# Mutations in a minibinder against a DNA-binding protein

Target, a DNA-binding protein: MDVKVGRTYRAKRPAESGGLVNDRTVQWIGSVGQVQYDGPAVRRGSRYPIVSRAAFEAWADRDVTDELPTGEYQDWADYRASQPSA

Starting minibinder: QKKKKSLTLEQLQELVKKEFPEEYQELAKSVLYMLEYYVGIGKRITAKDVFEEDRKNMAKIYAEKVGPEKAKKLAKKIFKFLKRKLKEAQ

All structures and effects on binding described here were predicted by computation, and none was measured.

## 1. p.Tyr33Lys

The first design carried p.Tyr33Lys in helix 2 of the binder and scored below its parent, the starting sequence. Tyr33 had made no consistent contact with the target, and the lysine variant could not be placed on the target with confidence. The contacts therefore did not explain the decline, and the mutation was dropped.

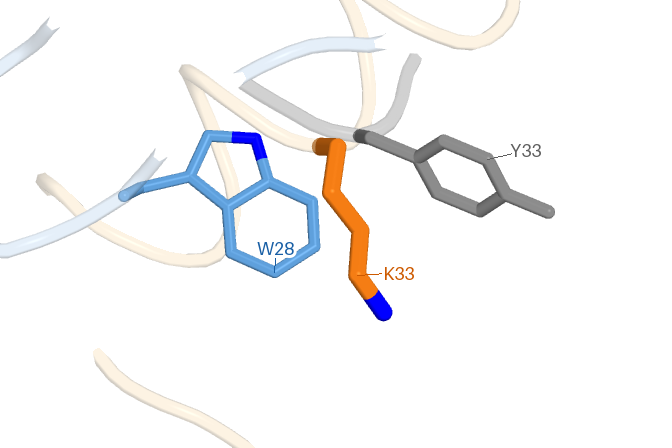
Binder mutation p.Tyr33Lys beside target Trp28, with the old side chain in gray, the new one in orange and the target residue in blue. Dashes in these pictures mark polar contacts in a single prediction; the discussion ignores those that don't recur across predictions.

## 2. p.Tyr38Asp

With p.Tyr38Asp, also in helix 2, the design scored below the parent. The tyrosine had hydrogen-bonded to target Gln36 and the backbone of target Tyr48 while resting against target Gln36, Arg47 and Ile50. No reliable binding mode emerged for the variant. In this parent, a short carboxylate probably could not replace the reach and surface of the aromatic ring. The starting sequence was retained.

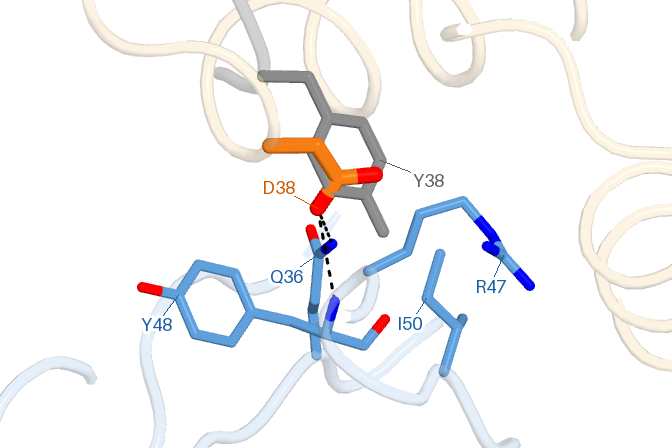
Binder mutation p.Tyr38Asp with target Gln36, Arg47, Tyr48 and Ile50.

## 3. p.Asp54Ile

The helix 3 mutation p.Asp54Ile scored below the parent and was discarded. Asp54 had lain against target Arg47 and formed a salt bridge with it, whereas the position of the isoleucine variant was uncertain. A branched hydrocarbon cannot pair with a positively charged guanidinium group, so loss of the salt bridge was a plausible cost.

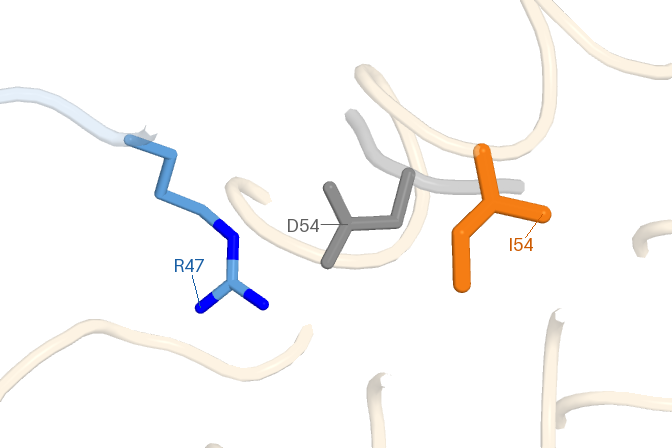
Binder mutation p.Asp54Ile near target Arg47, with the variant superimposed on the parent's pose.

## 4. p.Ser30Asp, p.Tyr38Asp and p.Tyr62Trp

This design combined p.Ser30Asp and p.Tyr38Asp in helix 2 with p.Tyr62Trp in helix 3, and it scored far above the parent. Binder Ser30 had hydrogen-bonded to target Ser31 and Gln34 and to the target backbone at Ser31 and Val32. Asp30 kept the bonds to Ser31 and Gln34, gave up Val32, and settled against target Trp28, Gly30 and Ser31. A carboxylate is a good acceptor for the hydroxyl and amide donors at such a site.

Binder Asp38 retained the contact with target Arg47 and the bond to the Tyr48 backbone, but not the contacts with Gln36 and Ile50. Binder Trp62 only grazed target Val32, against which Tyr62 had rested. Elsewhere, binder Tyr33 replaced Met34 against target Trp28, and binder Lys65 replaced Glu26 against target Val32.

The gain could not be assigned to any one mutation, although the presence of p.Tyr38Asp, unfavorable on its own, raised the possibility that its effect depended on the others. All three were carried forward in the new parent.

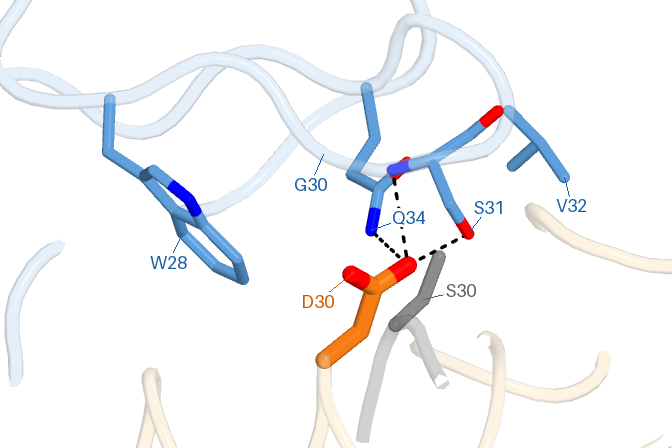
Binder mutation p.Ser30Asp with target Trp28, Gly30, Ser31, Val32 and Gln34.

## 5. p.Asp30Val

Introducing p.Asp30Val into helix 2 gave a design that scored far below the new parent. The aspartate had hydrogen-bonded to target Ser31 and Gln34, and no dependable complex was obtained with valine. Because the valine side chain cannot form hydrogen bonds, the result suggested that this site needed a polar group, which both serine and aspartate had supplied. Asp30 stayed.

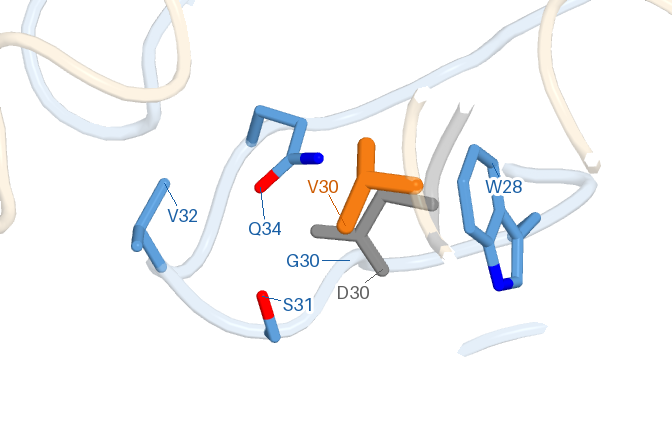
Binder mutation p.Asp30Val, overlaid on the parent's pose, with target Trp28, Gly30, Ser31, Val32 and Gln34.

## 6. p.Ile41Lys

The design with p.Ile41Lys, in a binder loop, scored above the parent. Neither isoleucine nor lysine touched the target consistently, so direct contacts did not account for the gain. A charged side chain may have suited the loop better than a hydrophobic one if the position faced solvent. This design became the parent.

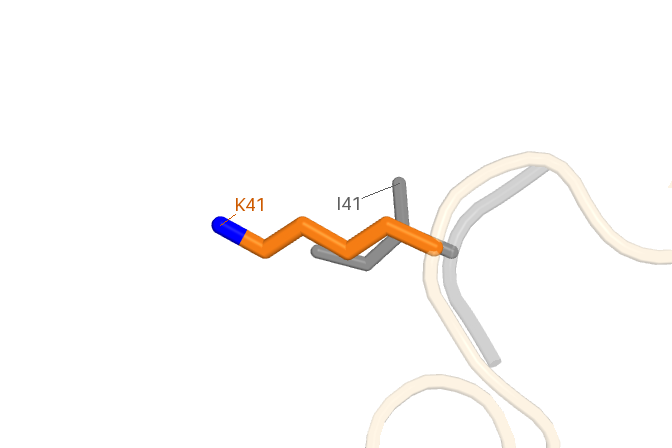
Binder mutation p.Ile41Lys, with no target residue close enough to be drawn.

## 7. p.Glu26Gln, p.Tyr37Thr and p.Met58Trp

Together, p.Glu26Gln and p.Tyr37Thr in helix 2 and p.Met58Trp in helix 3 scored about level with the parent. Binder Gln26 rested on target Ser31, which Glu26 had only brushed. Binder Tyr37 had covered target Gln27, Trp28, Gln36 and Tyr48 and bonded to the Gln27 backbone, whereas the smaller Thr37 made only a hydrogen bond to Gln36. Binder Trp58 lay against target Trp28 and Gln34, in place of the methionine's contact with Ile50.

Binder Asp38 also gained a salt bridge with target Arg47 but lost its bond to the Tyr48 backbone, and binder Glu64 came to rest against target Ser52. Binder Asp30 and Asp54 no longer packed against target Gly30 and Arg47, respectively. Gains and losses may have offset one another, but the individual effects were not separated. None of the three mutations was kept.

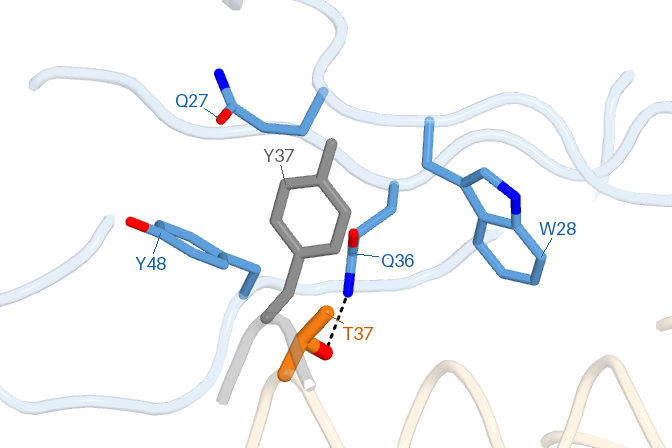
Binder mutation p.Tyr37Thr with target Gln27, Trp28, Gln36 and Tyr48.

## 8. p.Asn57Gln

After p.Asn57Gln in helix 3, the design scored far below the parent. Asn57 had hydrogen-bonded to the backbone of target Ile50, and the glutamine variant had no well-defined placement. Glutamine offers the same amide on a chain one methylene longer, which suggested that the bond depended on exact reach. The parent was unchanged.

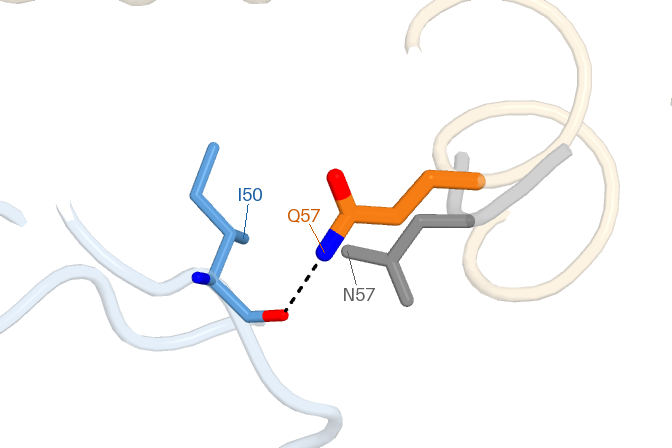
Binder mutation p.Asn57Gln beside target Ile50.

## 9. p.Asp54Glu

The mutation p.Asp54Glu in helix 3 scored far below the parent and was not kept. Like aspartate, Glu54 lay against target Arg47 and formed a salt bridge with it. The only contact lost was between binder Ile61 and target Ser52, which seemed too little to explain so large a drop. The longer side chain may have strained the fit. Taken with p.Asp54Ile, this suggested that both charge and length mattered here.

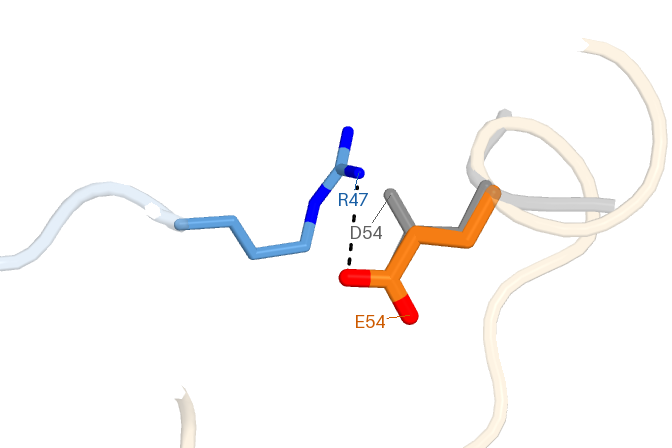
Binder mutation p.Asp54Glu beside target Arg47.

## 10. p.Phe51Ser, p.Ile61Lys and p.Ala75Leu

A design bearing p.Phe51Ser in a loop, p.Ile61Lys in helix 3 and p.Ala75Leu in helix 4 scored far below the parent. Binder Phe51 had rested on target Arg47, and binder Ile61 on target Gln34, Ile50, Val51 and Ser52, while Ala75 had no persistent target contact. The variant could not be positioned reliably. Removing an aromatic ring, placing a charge on a partly hydrophobic patch or crowding the binder's own fold could each have contributed. All three mutations were discarded.

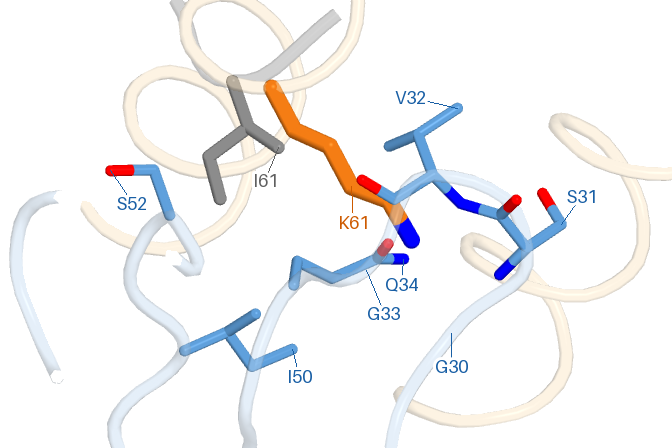
Binder mutation p.Ile61Lys, superimposed on the parent's pose, with target Gly30 through Gln34, Ile50 and Ser52.

## 11. p.Met34His

In helix 2, p.Met34His produced a design that scored far below the parent. Met34 had leaned on target Ile50, and the histidine variant gave no trustworthy complex. A flexible, nonpolar methionine probably fitted the isoleucine surface better than a rigid, polar imidazole could. Met34 was retained.

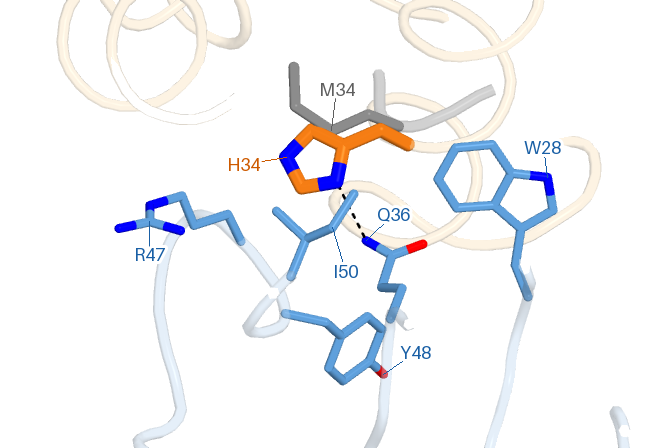
Binder mutation p.Met34His with target Trp28, Gln36, Arg47, Tyr48 and Ile50.

## 12. p.Asp38Tyr

The reversion p.Asp38Tyr in helix 2 scored below the parent. Both side chains touched target Arg47 and bonded to the backbone of target Tyr48, and tyrosine added packing against Tyr48, so the contacts alone did not explain the decline. Tyrosine did not, however, regain its original contacts with target Gln36 and Ile50. Without those, a negative charge near Arg47 may have been worth more than the ring. This comparison isolated Asp38 as favorable in the current parent, the opposite of its effect in the starting sequence, and it was kept.

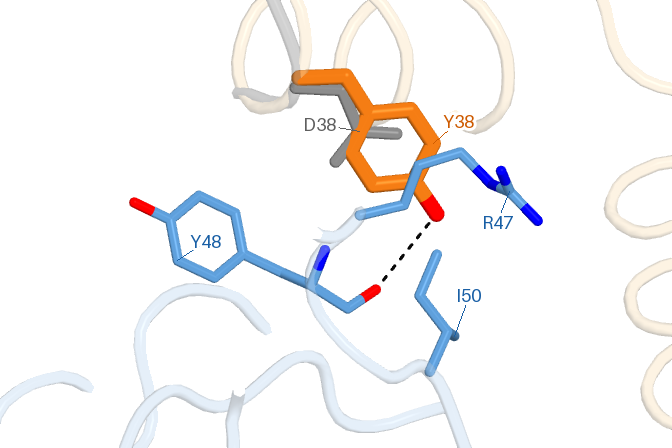
Binder mutation p.Asp38Tyr with target Arg47, Tyr48 and Ile50.

## 13. p.Asn57Ser

With p.Asn57Ser in helix 3, the design scored far below the parent. Its binding mode was uncertain, and serine was probably too short to reproduce the asparagine's hydrogen bond to the backbone of target Ile50. A longer and a shorter polar residue had now both fared poorly, consistent with a narrow geometric requirement. Asn57 remained.

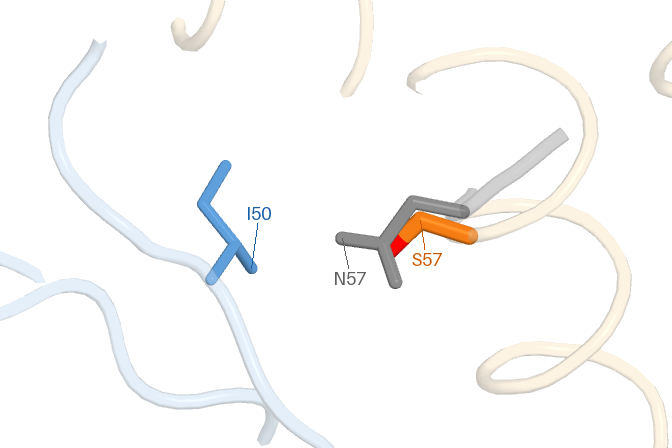
Binder mutation p.Asn57Ser beside target Ile50.

## 14. p.Asp38Glu, p.Met58Ala and p.Glu64Leu

The combination of p.Asp38Glu in helix 2 with p.Met58Ala and p.Glu64Leu in helix 3 scored far below the parent and was set aside. Binder Asp38 had engaged target Arg47 and the Tyr48 backbone, binder Met58 had rested on target Ile50, and binder Glu64 had hydrogen-bonded to target Ser52. No convincing placement was found for the variant. The mutations lengthened an acid, trimmed a hydrophobic side chain and removed a hydrogen-bond acceptor, and any of these might have been responsible.

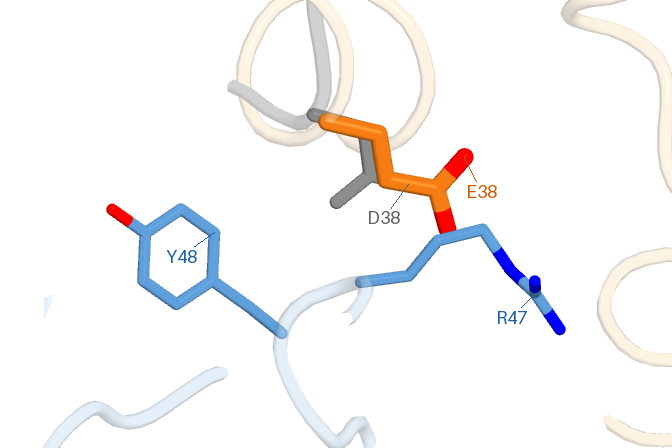
Binder mutation p.Asp38Glu, overlaid on the parent's pose, with target Arg47 and Tyr48.

## 15. p.Tyr33Lys

Applied to the current parent, p.Tyr33Lys in helix 2 scored above it. Tyr33 had by now been resting on target Trp28, and Lys33 preserved that contact, while binder Ile61 lost its contact with target Ser52. Lysine can lay its methylenes along an indole ring and bring a positive charge near the aromatic face, although the contacts did not establish this as the cause. The same mutation had been unfavorable in the starting sequence, where position 33 lacked a steady partner, so its value apparently depended on the intervening changes. This design became the parent.

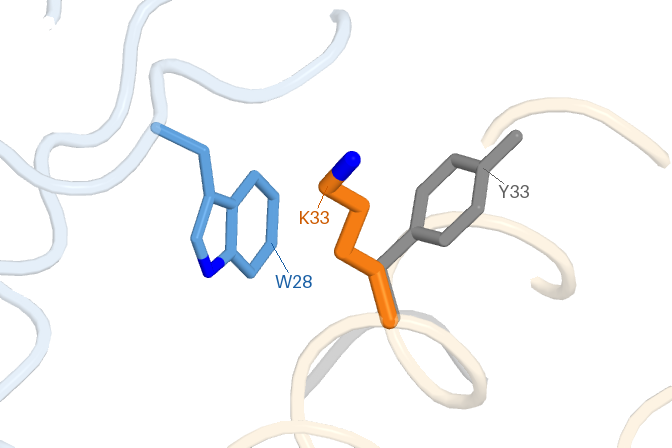
Binder mutation p.Tyr33Lys beside target Trp28.

## 16. p.Glu53Val

The design carrying p.Glu53Val in helix 3 scored far below the parent. Glu53 had formed a salt bridge with target Arg47, which Val53 scarcely reached. Binder Phe51 and Asp54 also lost their contacts with that arginine, including the Asp54 salt bridge. A new backbone hydrogen bond from binder Glu52 to Arg47 and renewed contact between binder Met34 and target Trp28 did not compensate. Glu53 probably helped hold the arginine where its other partners could meet it, and the mutation was rejected.

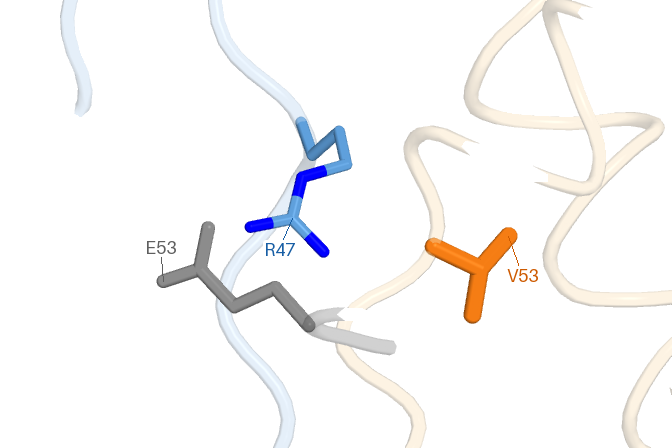
Binder mutation p.Glu53Val near target Arg47, with the parent binder superimposed on the variant's pose.

## Final design and target preferences

Design 15 was the best overall and scored far above the starting sequence, with a confidently predicted interface. It carried p.Ser30Asp, p.Tyr33Lys, p.Tyr38Asp, p.Ile41Lys and p.Tyr62Trp.

Final minibinder: QKKKKSLTLEQLQELVKKEFPEEYQELAKDVLKMLEYDVGKGKRITAKDVFEEDRKNMAKIWAEKVGPEKAKKLAKKIFKFLKRKLKEAQ

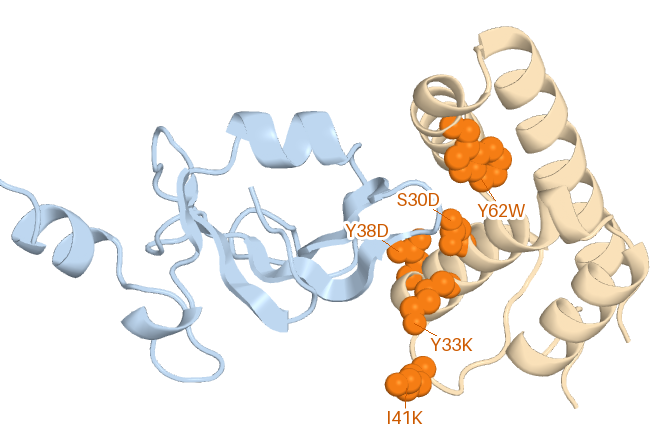
The whole final complex, with the target in pale blue, the binder in pale orange and the side chains that differ from the start as orange spheres.

The predictions favored a binder that surrounded target Arg47 with acidic side chains, supplied by Asp38, Glu53 and Asp54, alongside the ring of Phe51. At target Ile50, they favored nonpolar packing from binder Met34, Met58 and Ile61, with binder Asn57 bonding to the backbone. Binder position 30 called for a small hydrogen-bonding residue facing target Ser31 and Gln34. Binder Lys33 and Tyr37 covered target Trp28, although Tyr37 and Met58 could be replaced within one combination without a net change. Binder Glu64 and Lys65 met target Ser52 and Val32, respectively, but were not tested individually. Away from the interface, lysine was preferred to isoleucine at binder position 41.

The predictions disfavored branched hydrophobic residues at binder positions 30, 53 and 54, histidine at 34, and even conservative changes of length at 54 and 57. Binder Lys33 and Asp38 were favored only in the company of other mutations, so neither was a preference to transfer to another parent without retesting.